The target is bacterial acetoacetate decarboxylase (ADC).

Target sequence: MGKNQETTHIPAPWALTGSGYILLFRFTHEFVRDKCRVPKALEKSFSGGLGTVIYADYLSSDAGPYRELLFIPGAFDFSGRRYYSITRIYVSTPQSVAAGRENWGIPKELATFDAVRDESGMERIRVTAHGRLVAELKFTSMEIGLPVTSALVPPSLRTLAHTGEDGVLLTAPKARGAVAPARTLEIRTDEELFPPVDQVRRIATVRIPHFFMVFPPAVIA

Starting minibinder sequence: NKLTDKQLKKYLRLKIKSFSHFLEDAIDNGEPPEYIEFLKQVTPNAKAELKIVSEETGDDDDDDD

The predicted pose of the binder on its target:
Amino acid sequence: MGKNQETTHIPAPWALTGSGYILLFRFTHEFVRDKCRVPKALEKSFSGGLGTVIYADYLSSDAGPYRELLFIPGAFDFSGRRYYSITRIYVSTPQSVAAGRENWGIPKELATFDAVRDESGMERIRVTAHGRLVAELKFTSMEIGLPVTSALVPPSLRTLAHTGEDGVLLTAPKARGAVAPARTLEIRTDEELFPPVDQVRRIATVRIPHFFMVFPPAVIA
Amino acid sequence: NKLTDKQLKKYLRLKIKSFSHFLEDAIDNGEPPEYIEFLKQVTPNAKAELKIVSEETGDDDDDDD
Repeated sequence: MGKNQETTHIPAPWALTGSGYILLFRFTHEFVRDKCRVPKALEKSFSGGLGTVIYADYLSSDAGPYRELLFIPGAFDFSGRRYYSITRIYVSTPQSVAAGRENWGIPKELATFDAVRDESGMERIRVTAHGRLVAELKFTSMEIGLPVTSALVPPSLRTLAHTGEDGVLLTAPKARGAVAPARTLEIRTDEELFPPVDQVRRIATVRIPHFFMVFPPAVIA
Repeated sequence: NKLTDKQLKKYLRLKIKSFSHFLEDAIDNGEPPEYIEFLKQVTPNAKAELKIVSEETGDDDDDDD
């Protein structure tokens, strides 16, 4: 007989710290339409912009440490306004799944993360869900980076929009950290579970050796 | 992998700096009191942890002995 686990809601705002990798893309309308399985409400509203795949290893958060892999195809039209939207996201803890939906309308799914770093500095991240591979990513990077702040980015370029129960929820996280050059050595995906971004030319890969972030309460648009 | 003591001290200093910046910005912009109070709670815990780690590793140490 298994134990029942109750998932406690942990409200916004959250203070988060960690490290990660950001892969930068510019996706075509065809790729987003045919390969990204975006929500039906967004199928005809993709409007370009910068696409990303982000891996985050949160050392701390209000819900404890956890790992995250997410996909942003770019910007979408929300009743005449352009906002970015996370259309696929996996996290390693049930608390993060519950909080993502409740606080921000972010459609988090639970997955298992296995991450290793070898002596050469190569890092491999393997993400599985329901006994299936979601994605496997391999990186190498420089150890030292340059400081960055989200204060240099206008909020309109970093605002996330997601449909919640009471309407469209807008969230503009604030972050400070460092960025270092990195290379993606390998991307493998299961197309049913994660967009096949290995089929798209990558603009850049960066490592975030450390970041400090606030995820504020959402605002109803 | 666990952070070394040196890495942990650096991490904590950066955390304190970053969240102090977020707090000052929130105050300057007149953000909601609940949000400002949340931000006020982040840095005291990090400062206390930094003090403990610094005492255990001897950053203000007696290597002059």

All structures and binding effects described here are computed predictions, not measurements.

## Round 1

Against the starting design, our first baseline, Y11H/F22Y/V42T loses heavily on predicted affinity. In the baseline, binder Y11 hydrogen-bonds to target T17, V42 grazes target A15, and F22, on helix 1, lies against target K174, A175, R176, F212, M213 and V214. The variant cannot be placed reliably. An added hydroxyl may suit the crowded site at position 22 poorly, but the three effects cannot be separated.

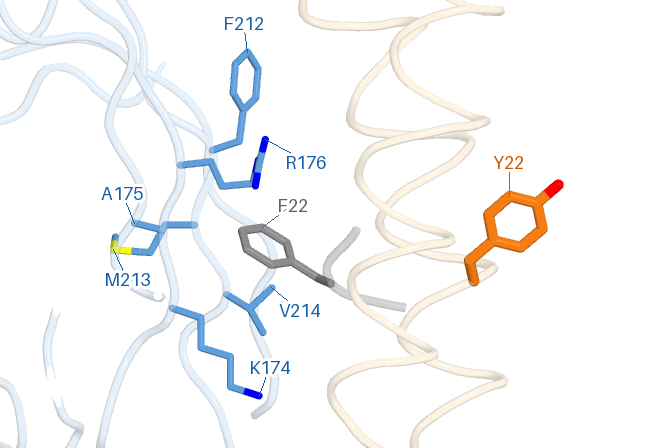
F22Y overlaid on the baseline pose near target K174, R176, F212 and V214, with the old side chain gray, the new one orange and target residues blue. In every panel, a dashed line is a polar contact in that particular model; a bond that most other predictions lack is treated as absent in the text.

## Round 2

The affinity of K15E/F38V is estimated to be far below the baseline's. On helix 2, binder F38 covers target P13, W14, A15 and D62, whereas the smaller valine reaches only P13. The charge reversal at position 15 keeps target F212 but gives up T17. Binder Y11 also stops packing against target T17, and E31 loses its salt bridge to target K174, suggesting a general loosening.

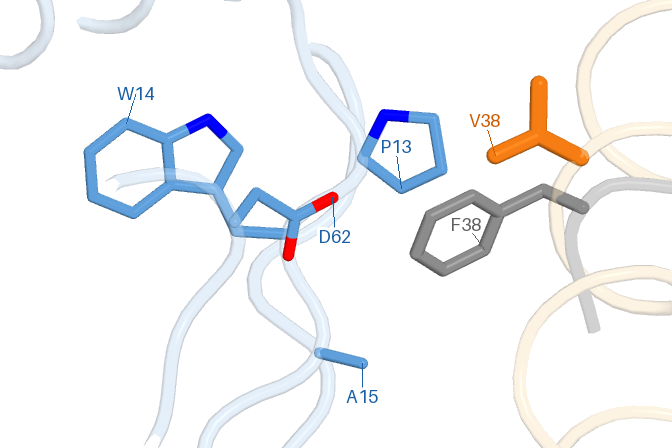
F38V beside target P13, W14, A15 and D62.

## Round 3

Scoring F22D/E31Y suggests much poorer binding. No dependable pose emerges, so we reason from the old contacts. Aspartate puts a charge where a ring met hydrophobic target F212 and V214, while tyrosine cannot preserve the salt bridge from the binder's loop to target K174. Either could be costly.

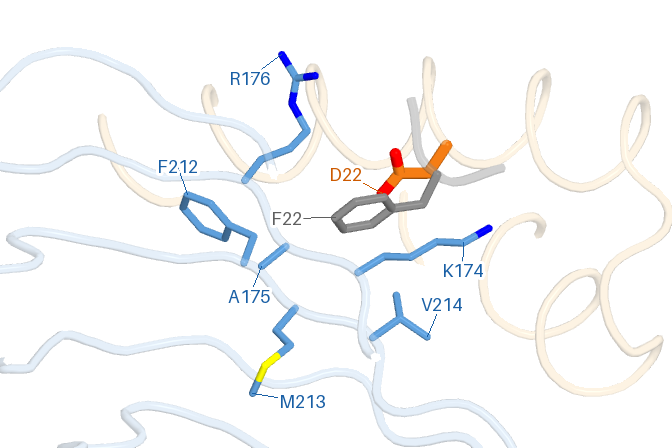
F22D overlaid on the baseline pose near target K174, R176, F212 and V214.

## Round 4

On this prediction, Y11I/F19W would make binding much weaker. Binder F19 normally nestles among target A15, F212, M213 and V214, where tryptophan may be too bulky. Isoleucine also removes the hydroxyl of binder Y11, and with the variant's placement uncertain, neither substitution can be singled out.

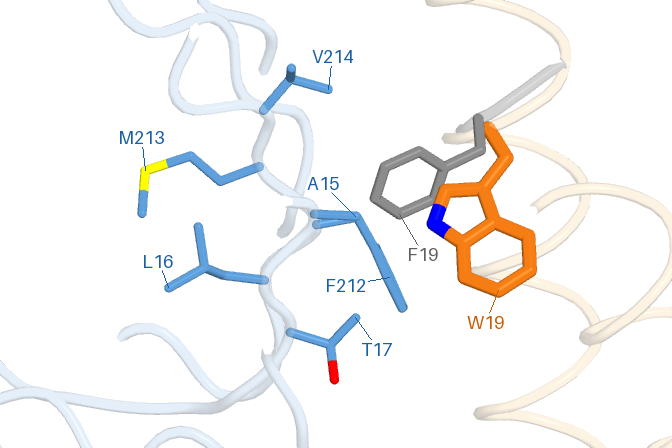
F19W overlaid on the baseline pose near target A15, F212, M213 and V214.

## Round 5

Following K15R/F19D/E31K, the binder is expected to hold the target far less tightly. The model finds no convincing arrangement. Plausibly, aspartate is hard to bury in the nonpolar site of binder F19, and lysine at position 31 repels the former salt-bridge partner, target K174.

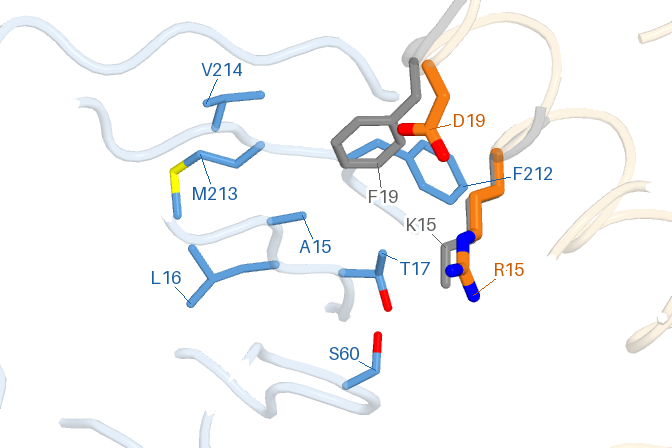
F19D and K15R overlaid on the baseline pose near target A15, T17, F212 and V214.

## Round 6

After F22I/V42I, the binder shows a predicted loss in affinity. Of the broad patch under binder F22, isoleucine retains only target R176. Binder I42 sits more firmly on target A15 and F19 gains target T17, while F38 loses target D62. The gains apparently fail to make up for the missing ring.

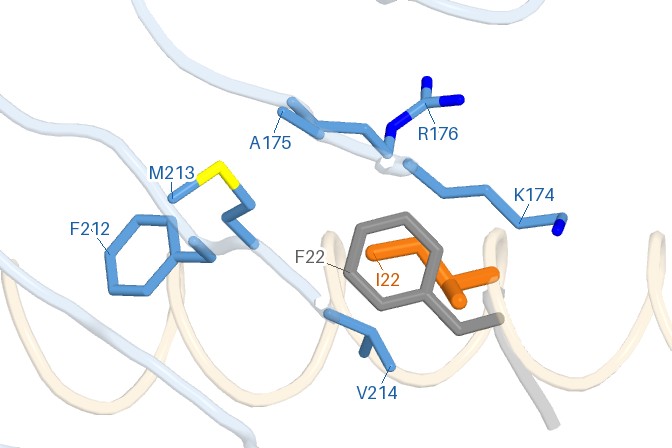
F22I beside target K174, A175, R176, F212, M213 and V214.

## Round 7

Against the baseline, Y11L/E56A wins on predicted affinity. Leucine, on helix 1, keeps target T17 and F212 but gives up the hydrogen bond and target L59. Binder K15 and F19 lose target T17 and M213, respectively, and position 56 on helix 2 has no lasting contact in either form. The contacts do not explain the gain. Both substitutions are carried into the new baseline.

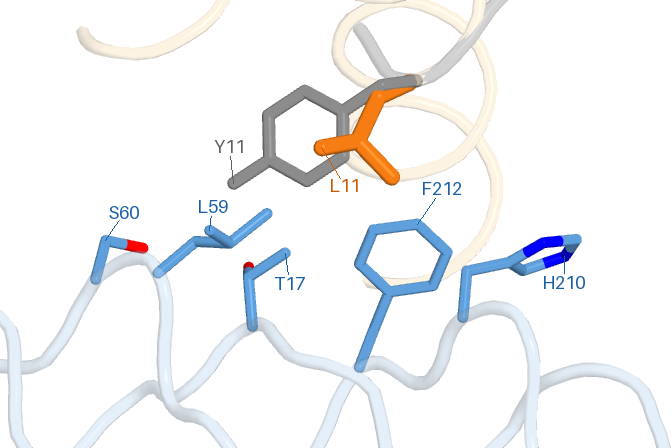
Y11L beside target T17, L59 and F212.

## Round 8

The affinity of N1S/L11H is estimated to be close to the baseline's. Histidine restores a hydrogen bond to target T17 and contact with target L59. Binder S1 adds a backbone hydrogen bond to target D57, and K15 regains target T17. Extra hydrogen bonds need not help, perhaps because they replace bonds to water. Neither substitution is kept.

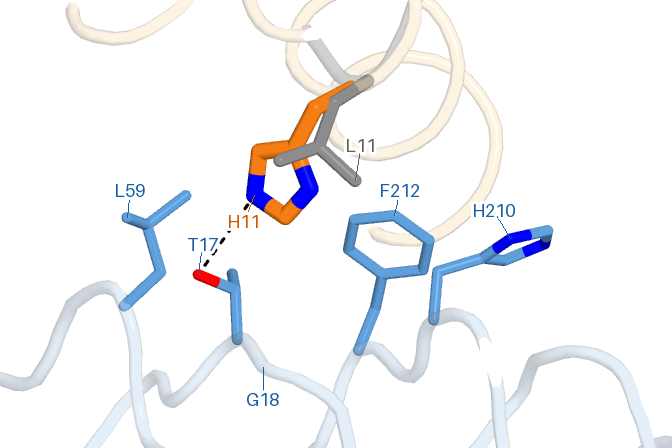
L11H beside target T17, L59 and F212.

## Round 9

Scoring K15P/F19K/F38L points to far poorer binding. There is no trustworthy pose, but each change carries a risk. Proline can disrupt helix 1, lysine brings charge to the site formed by target A15, F212 and V214, and leucine offers less surface to target P13 and W14 than phenylalanine does.

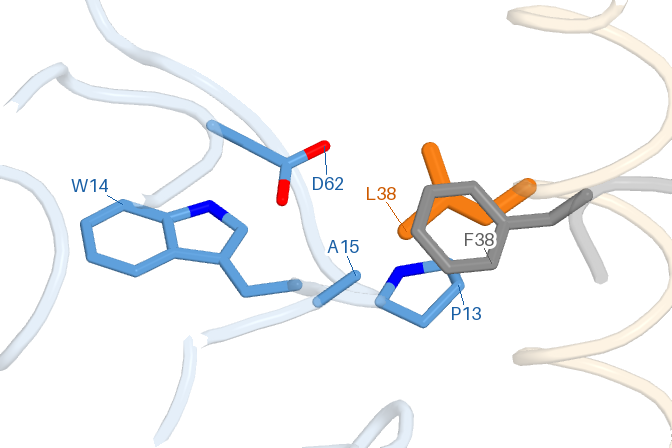
F38L overlaid on the baseline pose near target P13, W14, A15 and D62.

## Round 10

On this prediction, K15R/E31I/F38Y would weaken binding greatly. Isoleucine cannot form the salt bridge to target K174, arginine enlarges a side chain resting on target F212, and tyrosine adds a hydroxyl to the ring beside target W14. The variant's position is unresolved, so the cause stays open.

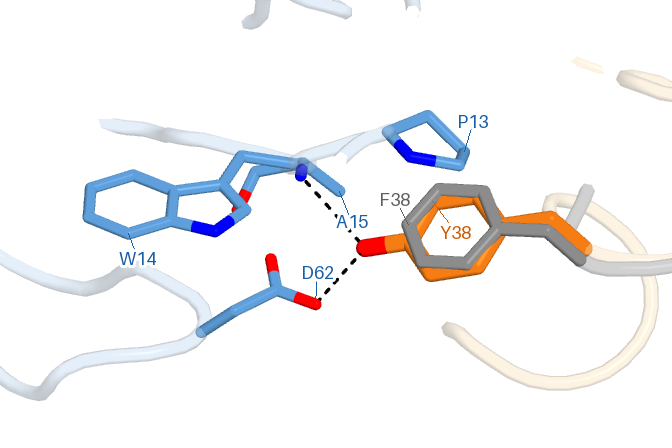
F38Y with target P13, W14, A15 and D62.

## Round 11

Following L11H/H21A/P44A, the binder is expected to bind more tightly. Histidine adds target L59 to its contacts with T17 and F212, and the small alanine at position 21 still touches target R176. Binder K15 regains target T17 and D25 pairs with target K174, as in the starting design, while F38 loses target D62 and L39 loses target V214.

Position 44 makes no persistent contact, but replacing proline may steady helix 2. Since L11H was part of a tie in round 8, the alanines may contribute, though neither is tested alone. All three substitutions enter the baseline.

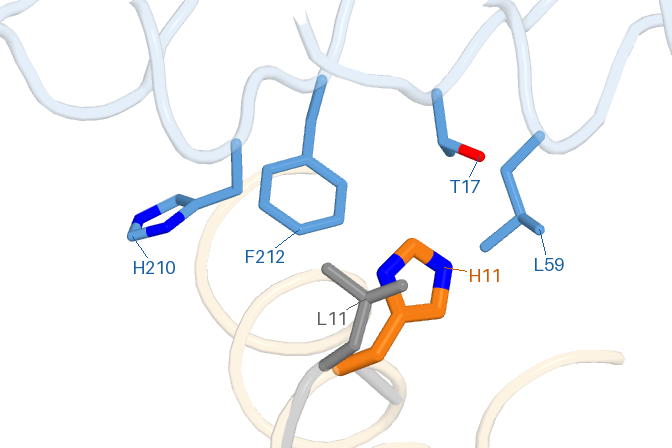
L11H beside target T17, L59, H210 and F212.

## Round 12

After N1S/L3M, the binder shows predicted parity with the baseline. In its N-terminal loop, methionine settles against target L59, which leucine only brushed, and position 1 trades a faint contact with target D57 for one with L59. This end may be too mobile for the packing to matter, and the baseline stands.

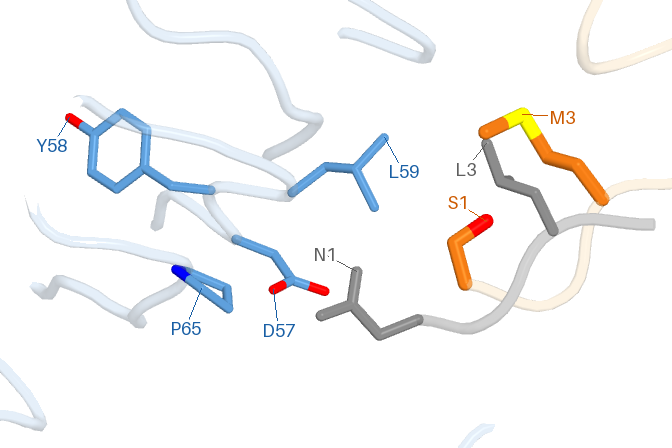
N1S and L3M near target D57, Y58, L59 and P65.

## Round 13

Against the baseline, K2N/K6E ties on predicted affinity. Neither position, one in the N-terminal loop and one on helix 1, engages the target steadily before or after. That may be why the shift toward negative charge is tolerated. The pair is not retained.

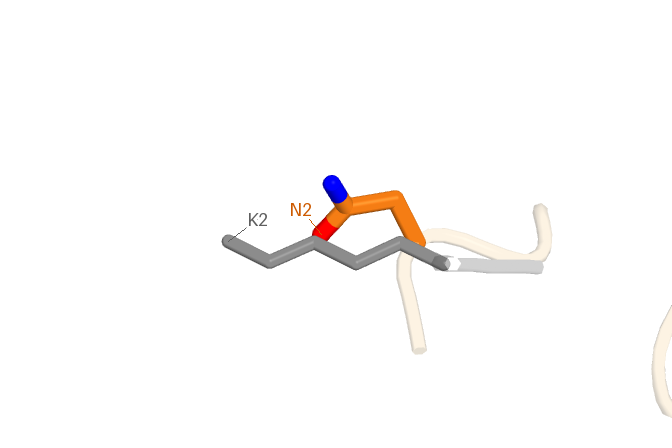
K2N, with no target residue close enough to draw.

## Round 14

The affinity of K10E/T43A/D61T is estimated to be about equal to the baseline's. These positions, on helix 1, helix 2 and the binder's tail, lack stable target contacts in both designs. Binder F19 recovers target M213 without evident benefit, and the baseline is unchanged.

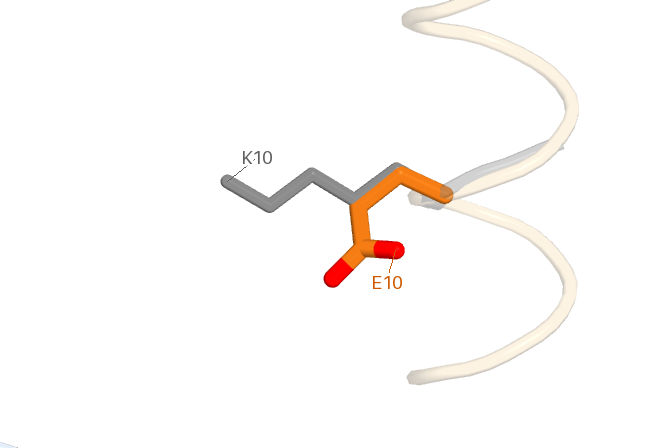
K10E, with no target residue near enough to show.

## Round 15

Scoring N1D/A21M/F38Y suggests much poorer binding. The binder adopts a different pose: position 38 leaves target P13, W14 and A15 for P217, methionine reaches target F212 as well as R176, and position 1 drifts from target D57 toward Q95. F38Y also featured in the large loss of round 10, hinting that its hydroxyl fits badly, although it never appears alone.

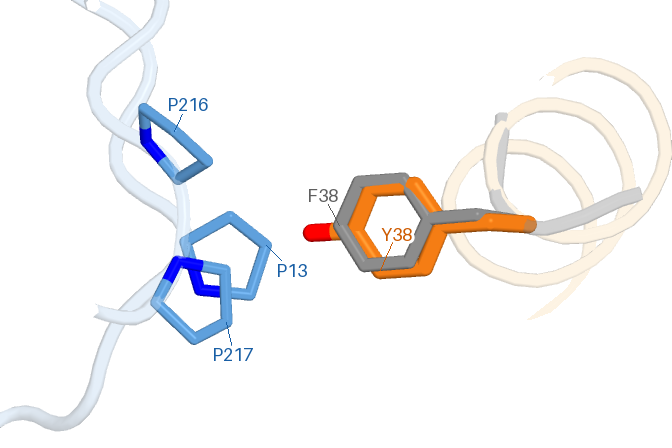
F38Y near target P13, P216 and P217, with the old binder overlaid on the new pose.

## Round 16

On this prediction, K15W/Y35I would make binding far weaker. The binder relocates, with position 15 moving from target T17 and F212 to V179, A180, P181 and V206. Position 35, on helix 2, leaves target P13, V214 and P216 for P154 and L157. Extra bulk at one site, a missing ring at the other, or both may spoil the original fit.

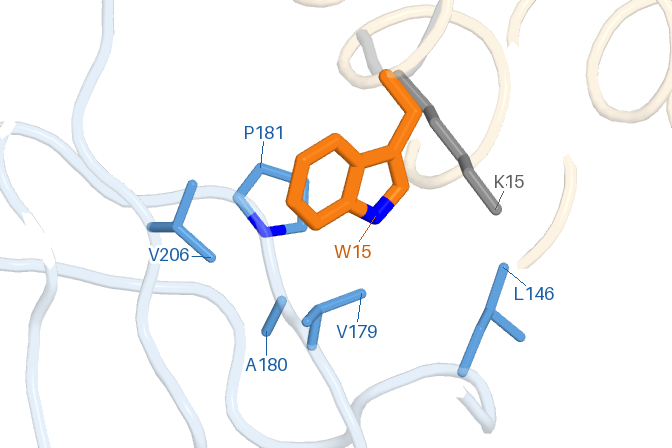
K15W near target V179, A180, P181 and V206, with the old binder overlaid on the new pose.

## Round 17

Following K15L/K17R/S18P, the binder is expected to bind much less tightly. In the baseline, binder K15 rests on target T17 and F212, K17 skims target R176, and S18 sits against target R176 and F212. The variant has no well-defined placement. Proline could distort helix 1 in the middle of its binding face, though the other substitutions may contribute.

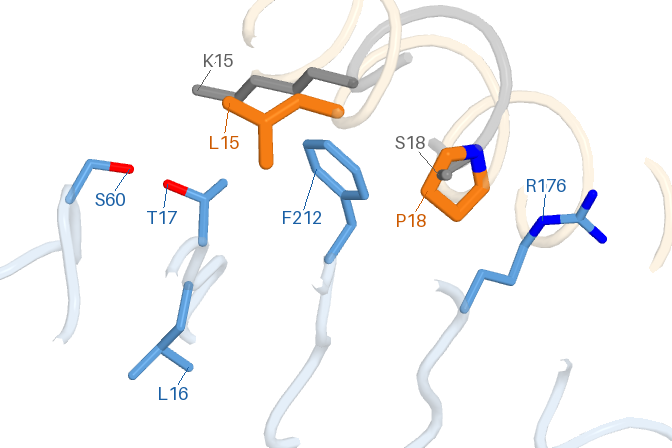
K15L and S18P overlaid on the baseline pose near target T17, R176 and F212.

## Round 18

After S18I/A21W, the binder shows a large predicted loss in affinity. Both small residues originally touch target R176, and both replacements leave it in an altered pose. Isoleucine meets target A15 and F212, and tryptophan meets F212. This stretch of helix 1 probably lies too close to the target to take so much bulk.

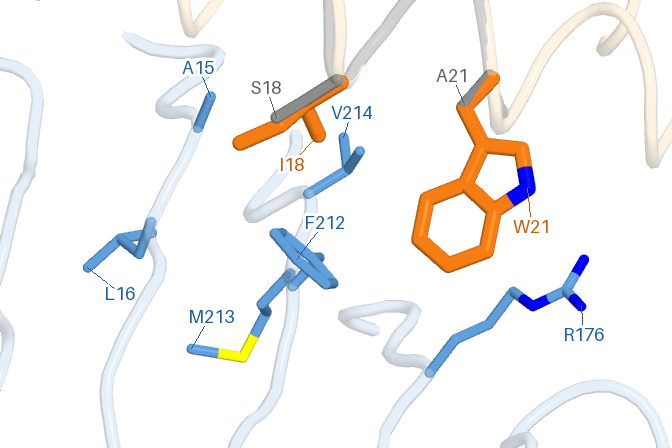
S18I and A21W near target A15, R176 and F212, with the old binder overlaid on the new pose.

## What the predictions favor

The best design comes from round 11. It carries Y11H/H21A/P44A/E56A relative to the starting design and is predicted to bind better than it.

Final sequence: NKLTDKQLKKHLRLKIKSFSAFLEDAIDNGEPPEYIEFLKQVTANAKAELKIVSEATGDDDDDDD

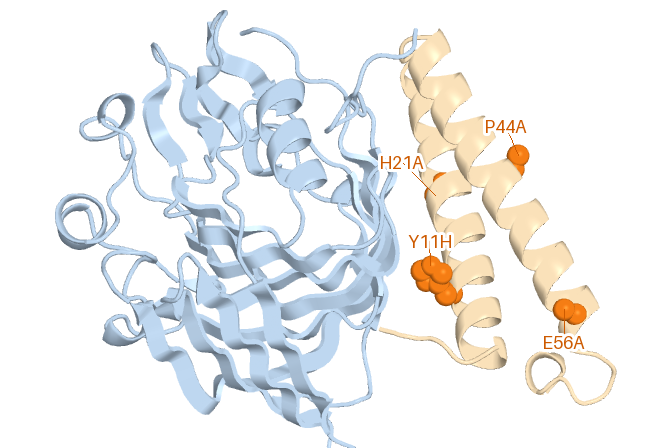
The final complex, with the target pale blue, the binder pale orange and side chains that differ from the start shown as orange spheres.

The predictions favor an aromatic core on the binder. F19 and F22 cover the target strand bearing F212 and V214, Y35 meets target P13, V214 and P216, and F38 lies over target P13, W14 and A15. Every variant altering one of these rings is predicted to bind worse, although each carries other substitutions too.

Around that core, the favored binder has histidine or leucine at position 11 and lysine at 15 facing target T17 and F212, with L14 against target H210 and F212. Small side chains at 18 and 21 sit beside target R176, and acidic D25 and E31 pair with target K174. Alanines at 44 and 56 accompany the predicted gains, possibly by supporting helix 2.

The changes tried at binder positions 2, 3, 6, 10, 43 and 61 make little predicted difference. The predictions argue against shrinking, enlarging or adding polarity to the core rings, crowding positions 18 and 21, removing the acid at 31, or placing proline in the binding face of helix 1.